# Mutating a minibinder against a WG repeat-containing protein

The target is a WG repeat-containing protein from Flavobacteriaceae.

Target sequence: MMNTNKQEKYDEITDFHKGFACVRQGDKWGYINEKGTLITPIKYDFVYDFFQGVAMVRIGAQYGLIDTSGKEITPVKYDLIDDNDFYNHRPAAALLNGKWGFINEKGEEVIPFIYEDTTYFHKDYVAVKKDGKWGFINQKGEQIIPFLYDDASYFTEGLALVKKGDKYGYINDKNETVFPFIYDDGALFENGKAWVQIGDKQFEISR

Starting binder: MRRWHQMPAPPGEPNVRMRVEPTDPQHANVYVRRGDELLVFEVELDAYRELFARGELTVAKLEKVSGSVTELN

Predicted starting complex, target first:
């Protein structure tokens, strides 16, 4: 049997995950609880299954967040929410009117929407772009690394891959260069090592 | 639509980037760009979320949890 709730008028019902299922009627989605009660209207153009008490929803080209009561904890107004960081209880990058900022799992805008681009958090730090250059901020939006770099990744094992001009190097969280800007590309450090590239050759460097 | 970001690199693959795009409320395509190569993994969203949360999101792990893998240009 494909659907044990086929007496419901919904065109689609997902499996229940963590107490909720997504339901579709026509081209709109909503959520039901295990009693079959709608916790939202069926009004969203797309919905995501709940994870850690939060779900992302879309109307038109804009995103918002709901809680397990079905309450919209943000307006549906963001052009993008990159919710990967929620899985580690970090603020998520969101795009609003062409600028990046960060929202938390409670729907609060914890880092202002002033950045041209961003990576995602890794532990305490995230790379952000302002005035054409990359720097790093913490979860409170405080500057850790000045906006000096042409590209940035994220800190692993105390080092971040960053670009100056057309070459990559590695810096620490005090903005000190630990490996010089000579690489065409590089990996993040893992177990004291990273793969780097010069020309067509890839090789390993050690800390 | 989600944005590209650098994956935790497997040895010898420093330029691997990925993007995830849900296809329905419980499934997603994970796009992996490796140079000129584009791979697409069809996965359960919870499997992707658990790999991401544990810092274990690699091509090898995606292959193990995916229903299919497709190479695109």
């Amino acid at each position: 049997m494909m659907n044990t709730n086929k007496q419901e008028k919904y065109d689609e019902i997902t499996d229940f995950h963590k107490g909720f299922a997504c339901v579709r009627q026509g081209d709109k989605w909503g959520y039901i609880n295990e009693k079959g009660t709608l916790i939202t209207p069926i009004k969203y153009d797309f919905v995501y299954d709940f994870f850690q008490g939060v779900a992302m929803v879309r109307i038109g080209a804009q995103y918002g967040l709901i809680d397990t009561s079905g309450k919209e904890i943000t307006p549906v107004k963001y052009d993008l929410i990159d919710d990967n960081d929620f899985y580690n209880h970090r603020p998520a990058a969101a795009l609003l009117n062409g600028k990046w900022g960060f929202i938390n799992e409670k729907g609060e805008e914890v880092i202002p929407f002033i950045y041209e681009d961003t990576t995602y958090f890794h532990k305490d730090y995230v790379a952000v772009k302002k005035d054409g250059k990359w720097g790093f901020i913490n979860q409170k939006g405080e500057q850790i690394i000045p906006f000096l770099y042409d590209d940035a990744s994220y800190f692993t094992e105390g080092l971040a891959l960053v670009k100056k001009g057309d070459k990559y190097g590695y810096i620490n969280d005090k903005n000190e260069t630990v490996f010089p800007f000579i690489y065409d590309d590089g990996a993040l450090f893992e177990n004291g090592k990273a793969w780097v590239q010069i020309g067509d050759k890839q090789f390993e460097i050690s800390r | 639509m989600r944005r590209w970001h650098q994956m935790p690199a497997p040895p010898g693959e420093p330029n691997v980037r990925m993007r995830v795009e849900p296809t329905d409320p419980q499934h997603a395509n994970v796009y992996v760009r490796r140079g000129d190569e584009l791979l697409v993994f069809e996965v359960e969203l919870d499997a992707y979320r658990e790999l991401f949360a544990r810092g274990e999101l690699t091509v090898a792990k995606l292959e193990k949890v995916s229903g299919s893998v497709t190479e695109l240009n």

All structures and outcomes here are computed predictions, plausible but not verified by experiment.

## Design 1: F52Q

F52Q is worth a look, because it is predicted to bind far less well than the reference (the best design so far, here the starting binder). F52 sits in the binder's first helix, against target N84, Y87 and Y120. With glutamine, the complex cannot be modelled reliably, which suggests that this tyrosine-lined patch needs a nonpolar ring.

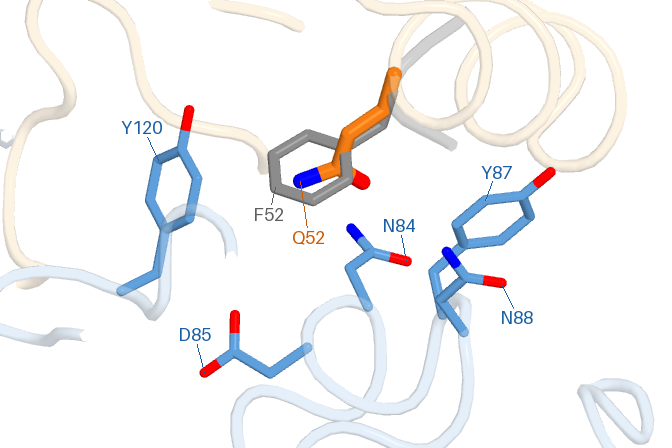
F52Q near target N84, Y87 and Y120, with the old side chain gray, the new one orange and target residues blue. Here and below, any dashes link polar atoms that lie close in one sampled model; the text goes by what most predictions agree on, which may be fewer bonds.

## Design 2: P25F

Next comes P25F, and the resulting binder is expected to be much weaker than the reference. P25, in a loop, nestles among target T14, C22, W29, F46 and V47, and shares a backbone hydrogen bond with target D49. The mutant has no dependable binding mode. Phenylalanine may be too bulky here, and it lacks proline's ability to stiffen the loop.

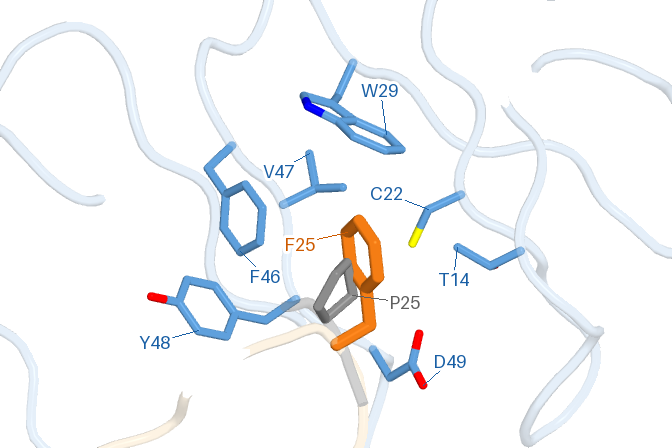
P25F with target T14, C22, W29, F46 and V47.

## Design 3: R2H

For R2H, the predicted verdict is a loss. R2, in the binder's N-terminal loop, forms a salt bridge with target D83, while the histidine variant's placement is uncertain. Histidine is shorter and mostly neutral, so it is probably a poor substitute beside an acid.

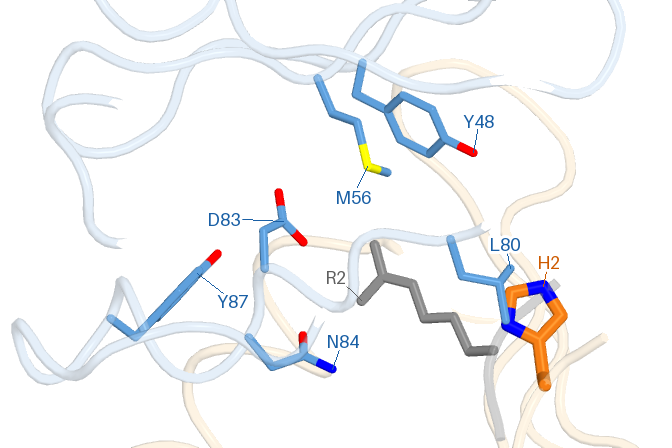
R2H with target L80, D83, N84 and Y87.

## Design 4: R3Y

Relative to the reference, R3Y makes the modelled interaction much weaker. R3 lies against target D82, W100 and T118, pairs with the charge of D82, and hydrogen-bonds to the backbone of target T118 and T119. No trustworthy complex emerges with tyrosine, plausibly because it offers neither the positive charge nor arginine's several hydrogen-bond donors.

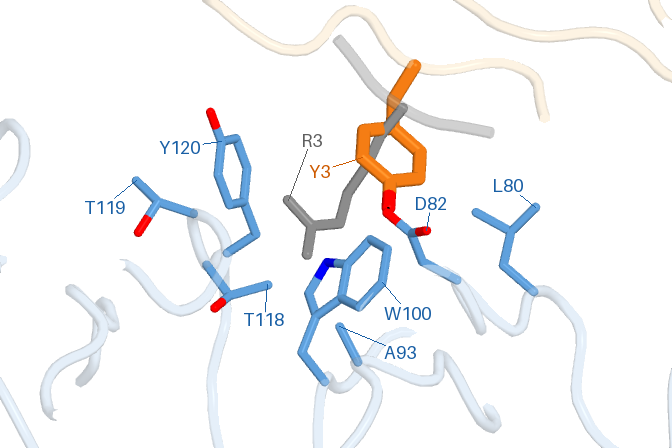
R3Y with target D82, W100, T118 and T119.

## Design 5: Q6R

The Q6R variant, set against the reference, is a stronger binder in the prediction. Q6, in the N-terminal loop, hydrogen-bonds to the backbone of target G186. Arginine keeps that bond and reaches further across the target, resting on L161, hydrogen-bonding to Y168 and forming a salt bridge with D185. These additions probably help in this sequence context. Binder R3 also gains a hydrogen bond to target T118, while P25 loses touch with target F46. Q6R is carried forward.

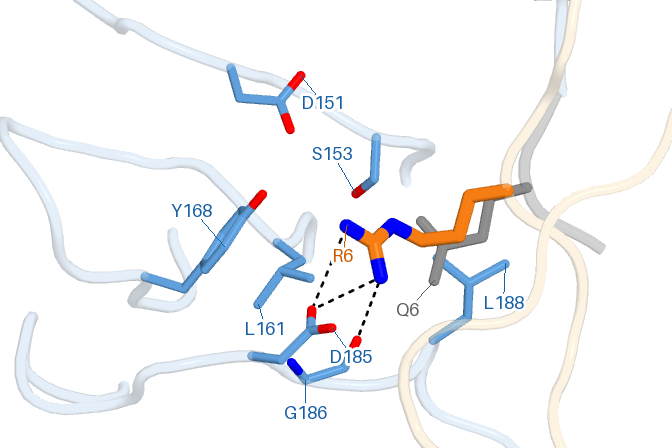
Q6R with target L161, Y168, D185 and G186.

## Design 6: D46F

D46F leaves predicted binding about where it was. Binder D46, in the first helix, sits near the like charge of target D49. Phenylalanine removes that pairing and leans on target F51, and binder R49 gains a salt bridge with target D83. These contacts look favorable and do not explain the lack of progress. The reference keeps D46.

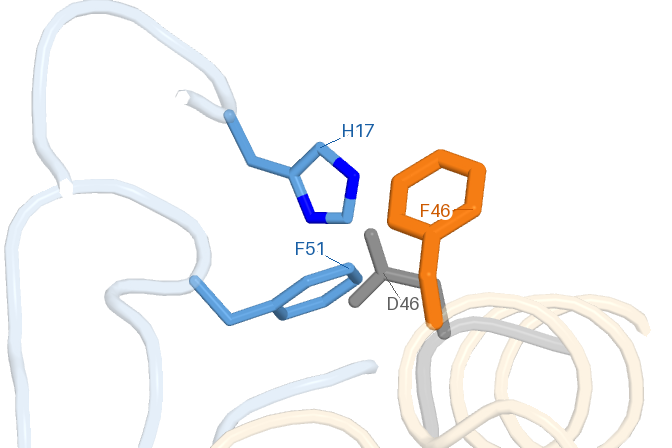
D46F with target H17 and F51.

## Design 7: P14V

With P14V, the model gives a tighter binder than the reference. This loop proline touches only G186 on the target, whereas valine contacts D185, G186, W195 and V196. A branched, nonpolar side chain with a freer backbone seems to settle better on this surface, even though binder P11 loses contact with target W195. P14V joins Q6R in the reference.

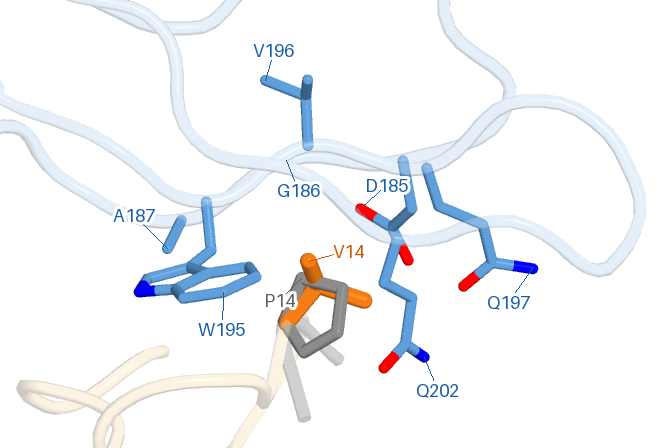
P14V with target D185, G186, W195 and V196.

## Design 8: H5N/M18F

H5N/M18F comes out as a predicted gain. At loop position 5, asparagine touches target Y120 as histidine did. In the first strand, M18 has no lasting target contact, but F18 meets Y120, a natural partner for an aromatic ring. The N-terminus also rearranges: binder R2 takes over from R3 at target D82, W100 and the T118 backbone. Neither mutation is tested alone, so the credit cannot be divided. Both are carried forward.

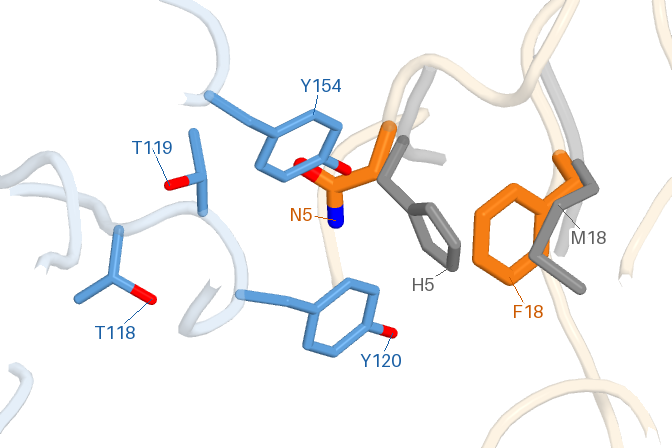
H5N/M18F with target T118, T119, Y120 and Y154.

## Design 9: R3Y/F52K

Compared with the reference, R3Y/F52K greatly weakens the computed interaction. R3 now lies against target D117 and W134, with salt bridges to D117 and D151; tyrosine only grazes D117. K52 finds a salt bridge with target D82 and still touches Y120, but gives up target N84 and Y87. Binder R2 loses contacts too. Both positions have already fared badly when mutated singly, so either could be responsible.

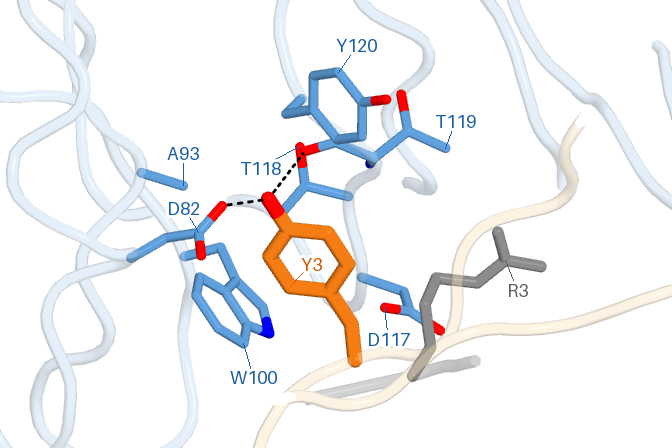
R3Y with target D82, W100, D117 and T118.

## Design 10: F52Y

The F52Y variant is expected to bind much more weakly than the reference. Tyrosine stays against target N84 and Y120 and adds a hydrogen bond to D85, but loses Y87. Binder R3 also loses its salt bridge with target D117. The hydroxyl may push the ring out of place. Together with glutamine and lysine, this suggests that the site disfavors polar groups, even on an aromatic ring.

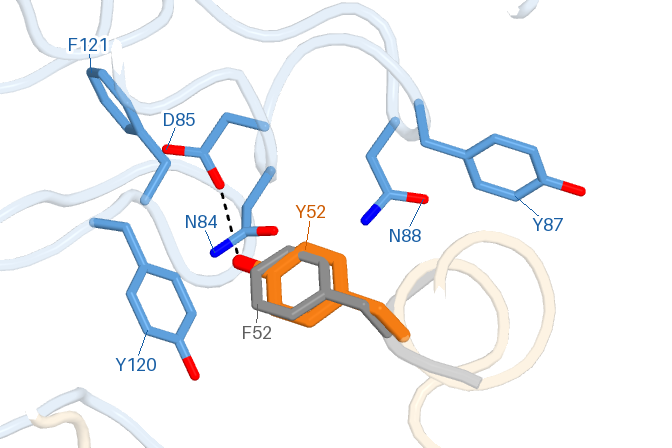
F52Y with target N84, D85, Y87 and Y120.

## Design 11: P8A/P25L

P8A/P25L impairs predicted binding. Loop position 8 only brushes target L188 and E190, with either residue. L25 keeps target T14, C22 and V47 and adds Y48, but loses W29, F46 and the backbone bond to D49. Neighboring binder Q26 lets go of target T14. As with P25F, the loss of proline's compact fit is a likely cause, though P8A may contribute.

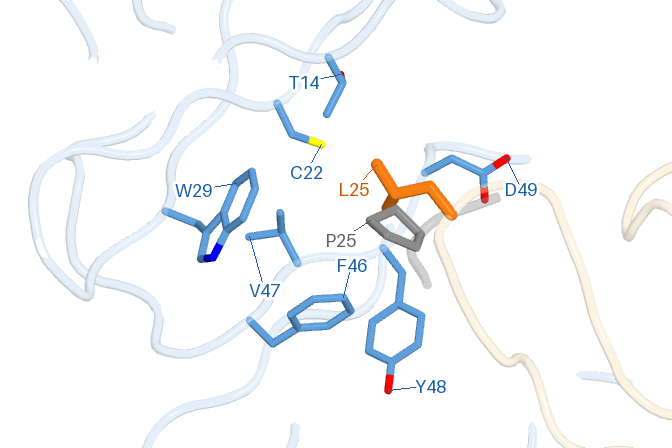
P25L with target T14, C22, W29, V47 and D49.

## Design 12: R3Q/R49S

Here the candidate is R3Q/R49S, and it is modelled as a far looser binder than the reference. Q3 scarcely reaches target D117 and forms neither of R3's salt bridges. R49, in the first helix, lies on target F51 and Y87, hydrogen-bonds to Y87 and the D49 backbone, and pairs with D83. Serine replaces all of this with a hydrogen bond to target N84. Removing two long, positive side chains from an acidic surface probably explains the drop, in unknown shares.

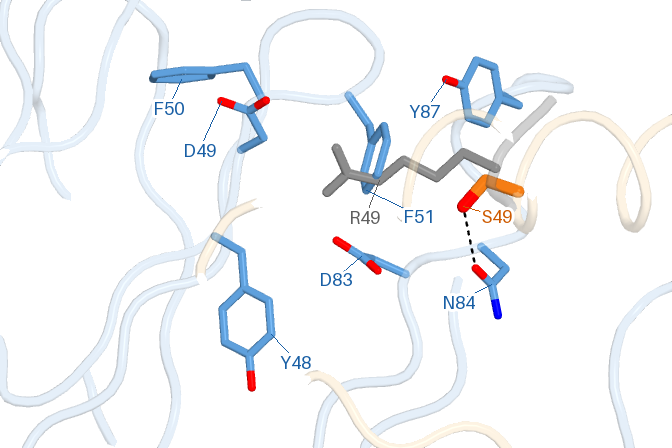
R49S with target D49, F51, D83, N84 and Y87.

## Design 13: R6Q

For the reversion R6Q, the computed verdict is neutral. Glutamine gives up target L161 and the D185 salt bridge, keeps the bonds to target Y154 and G186, and adds a hydrogen bond to S153 and contact with L188. The new contacts may offset the old, so arginine's earlier advantage appears to depend on the surrounding sequence. The reference keeps R6.

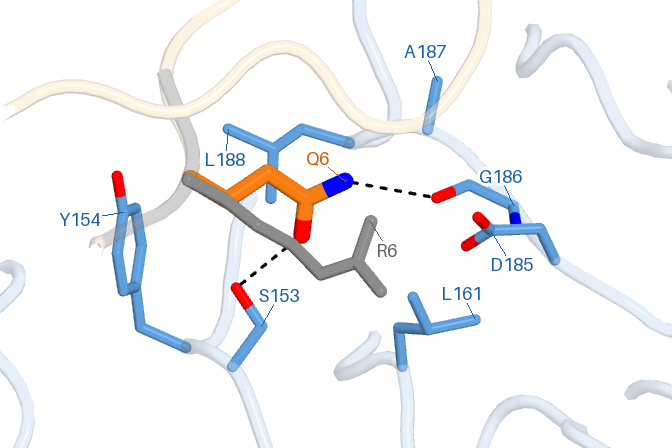
R6Q with target S153, Y154, L161, D185 and L188.

## Design 14: M7H

Relative to the reference, M7H makes predicted binding much weaker. Both residues at this loop position merely skim target L188, so direct contacts do not explain the result. The effect may travel through the loop: binder R2 loses target W100 and T118, while R3 moves back toward target D82 and W100.

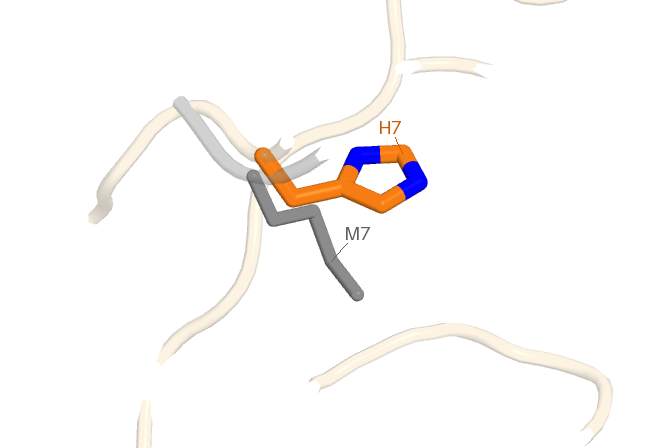
M7H, with no target residue close enough to be drawn.

## Design 15: Y48R

Set against the reference, the Y48R variant is a far weaker binder in the model. Binder Y48, in the first helix, rests on target N84 and Y87 and hydrogen-bonds to N84. Arginine trades these for a salt bridge with target D83, and binder R2 loses its hydrogen bonds to target T118 and T119. A new charge pair apparently cannot replace the ring's fit.

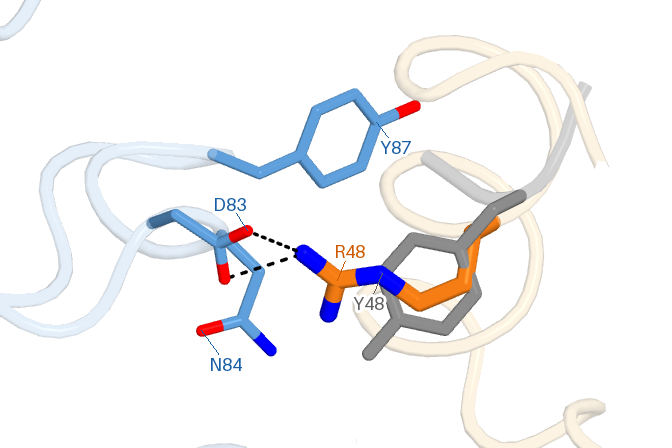
Y48R with target D83, N84 and Y87.

## Design 16: R49E

R49E deserves attention because it is expected to impair binding severely. The mutant cannot be placed on the target with confidence. Glutamate puts a negative charge where arginine engages target D83 and the D49 backbone, and it is shorter than the side chain that covers target F51 and Y87. Repulsion and lost packing probably both matter.

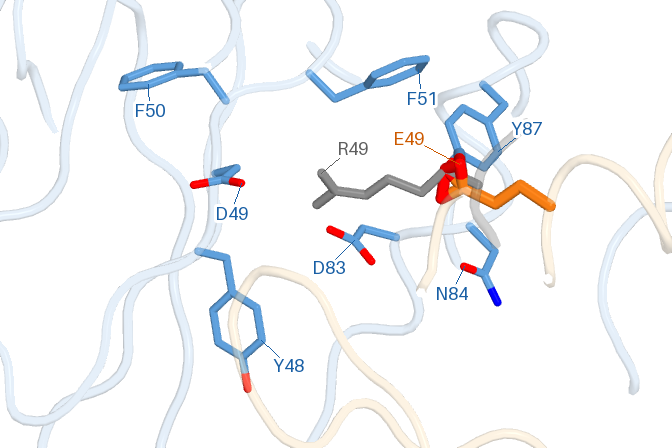
R49E with target D49, F51, D83 and Y87.

## Design 17: Y48A

With Y48A, the resulting binder is predicted to be much looser than the reference. No reliable complex is obtained. Alanine has neither the ring that meets target N84 and Y87 nor a side-chain group to hydrogen-bond with N84. Since both a small and a long replacement fare badly, tyrosine's shape and chemistry seem to matter more than size alone.

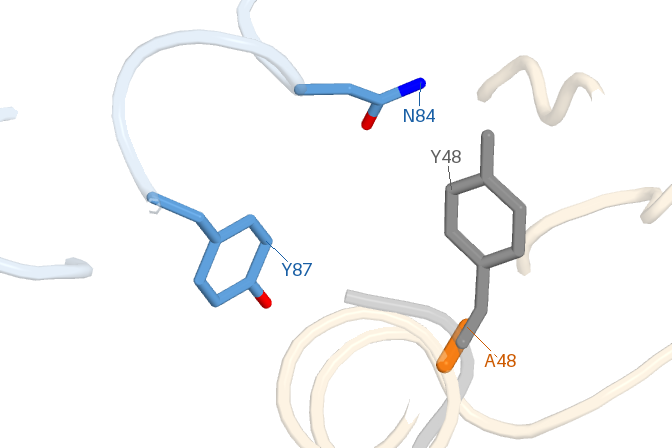
Y48A with target N84 and Y87.

## Design 18: N5R/M7E

The predicted verdict on N5R/M7E is a large loss. R5 touches target Y120 as asparagine does, and E7 stays at the fringe of target L188, so local contacts offer little explanation. As with M7H, binder R3 displaces R2 at target W100. M7 may help organize the loop, but its role cannot be separated from that of N5R here.

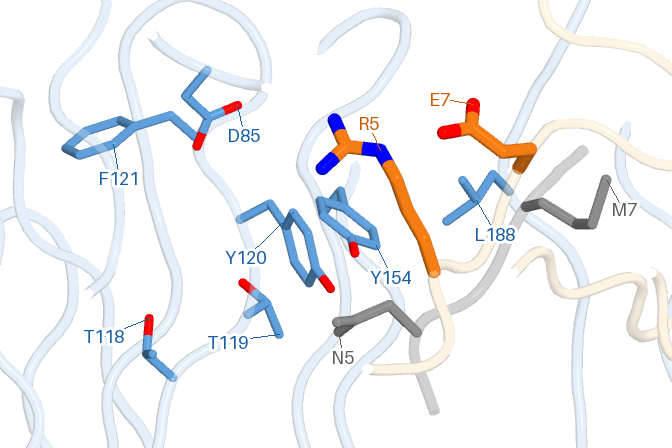
N5R/M7E with target Y120, Y154 and L188.

## The best design

Design 8, carrying H5N/Q6R/P14V/M18F, is the best overall and is predicted to bind far better than the starting binder, with a confidently modelled interface.

Final binder: MRRWNRMPAPPGEVNVRFRVEPTDPQHANVYVRRGDELLVFEVELDAYRELFARGELTVAKLEKVSGSVTELN

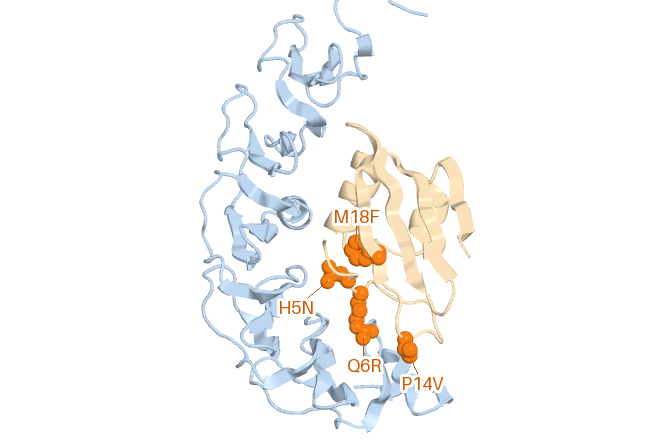
The whole final complex, with the target pale blue, the binder pale orange and the side chains that differ from the start as orange spheres.

## What this target wants from a binder

The predictions favor arginines facing the target's acids. Binder R2 engages target D82, W100 and the T118–T119 backbone, R3 pairs with target D117 and D151, and R49 spans target D49, F51, D83 and Y87. Position 6 is more forgiving, accepting arginine or glutamine in the final context.

They also favor particular rings. Binder F52 belongs against target N84, Y87 and Y120, with binder Y48 alongside at N84 and Y87. Binder P25 fits among target C22, W29 and F46, while neighboring Q26 hydrogen-bonds to target T14, H17 and D49.

The modelled gains include valine at binder position 14, beside target W195 and V196, and the pair N5 and F18 around target Y120.

The predictions argue against polar groups at binder position 52, larger residues at 25, an acid at 49, and giving up Y48 or the arginines at 2 and 3. M7 is also best left alone, despite its slight contact with the target. A new salt bridge or hydrogen bond is not expected to pay off when it displaces a well-seated ring.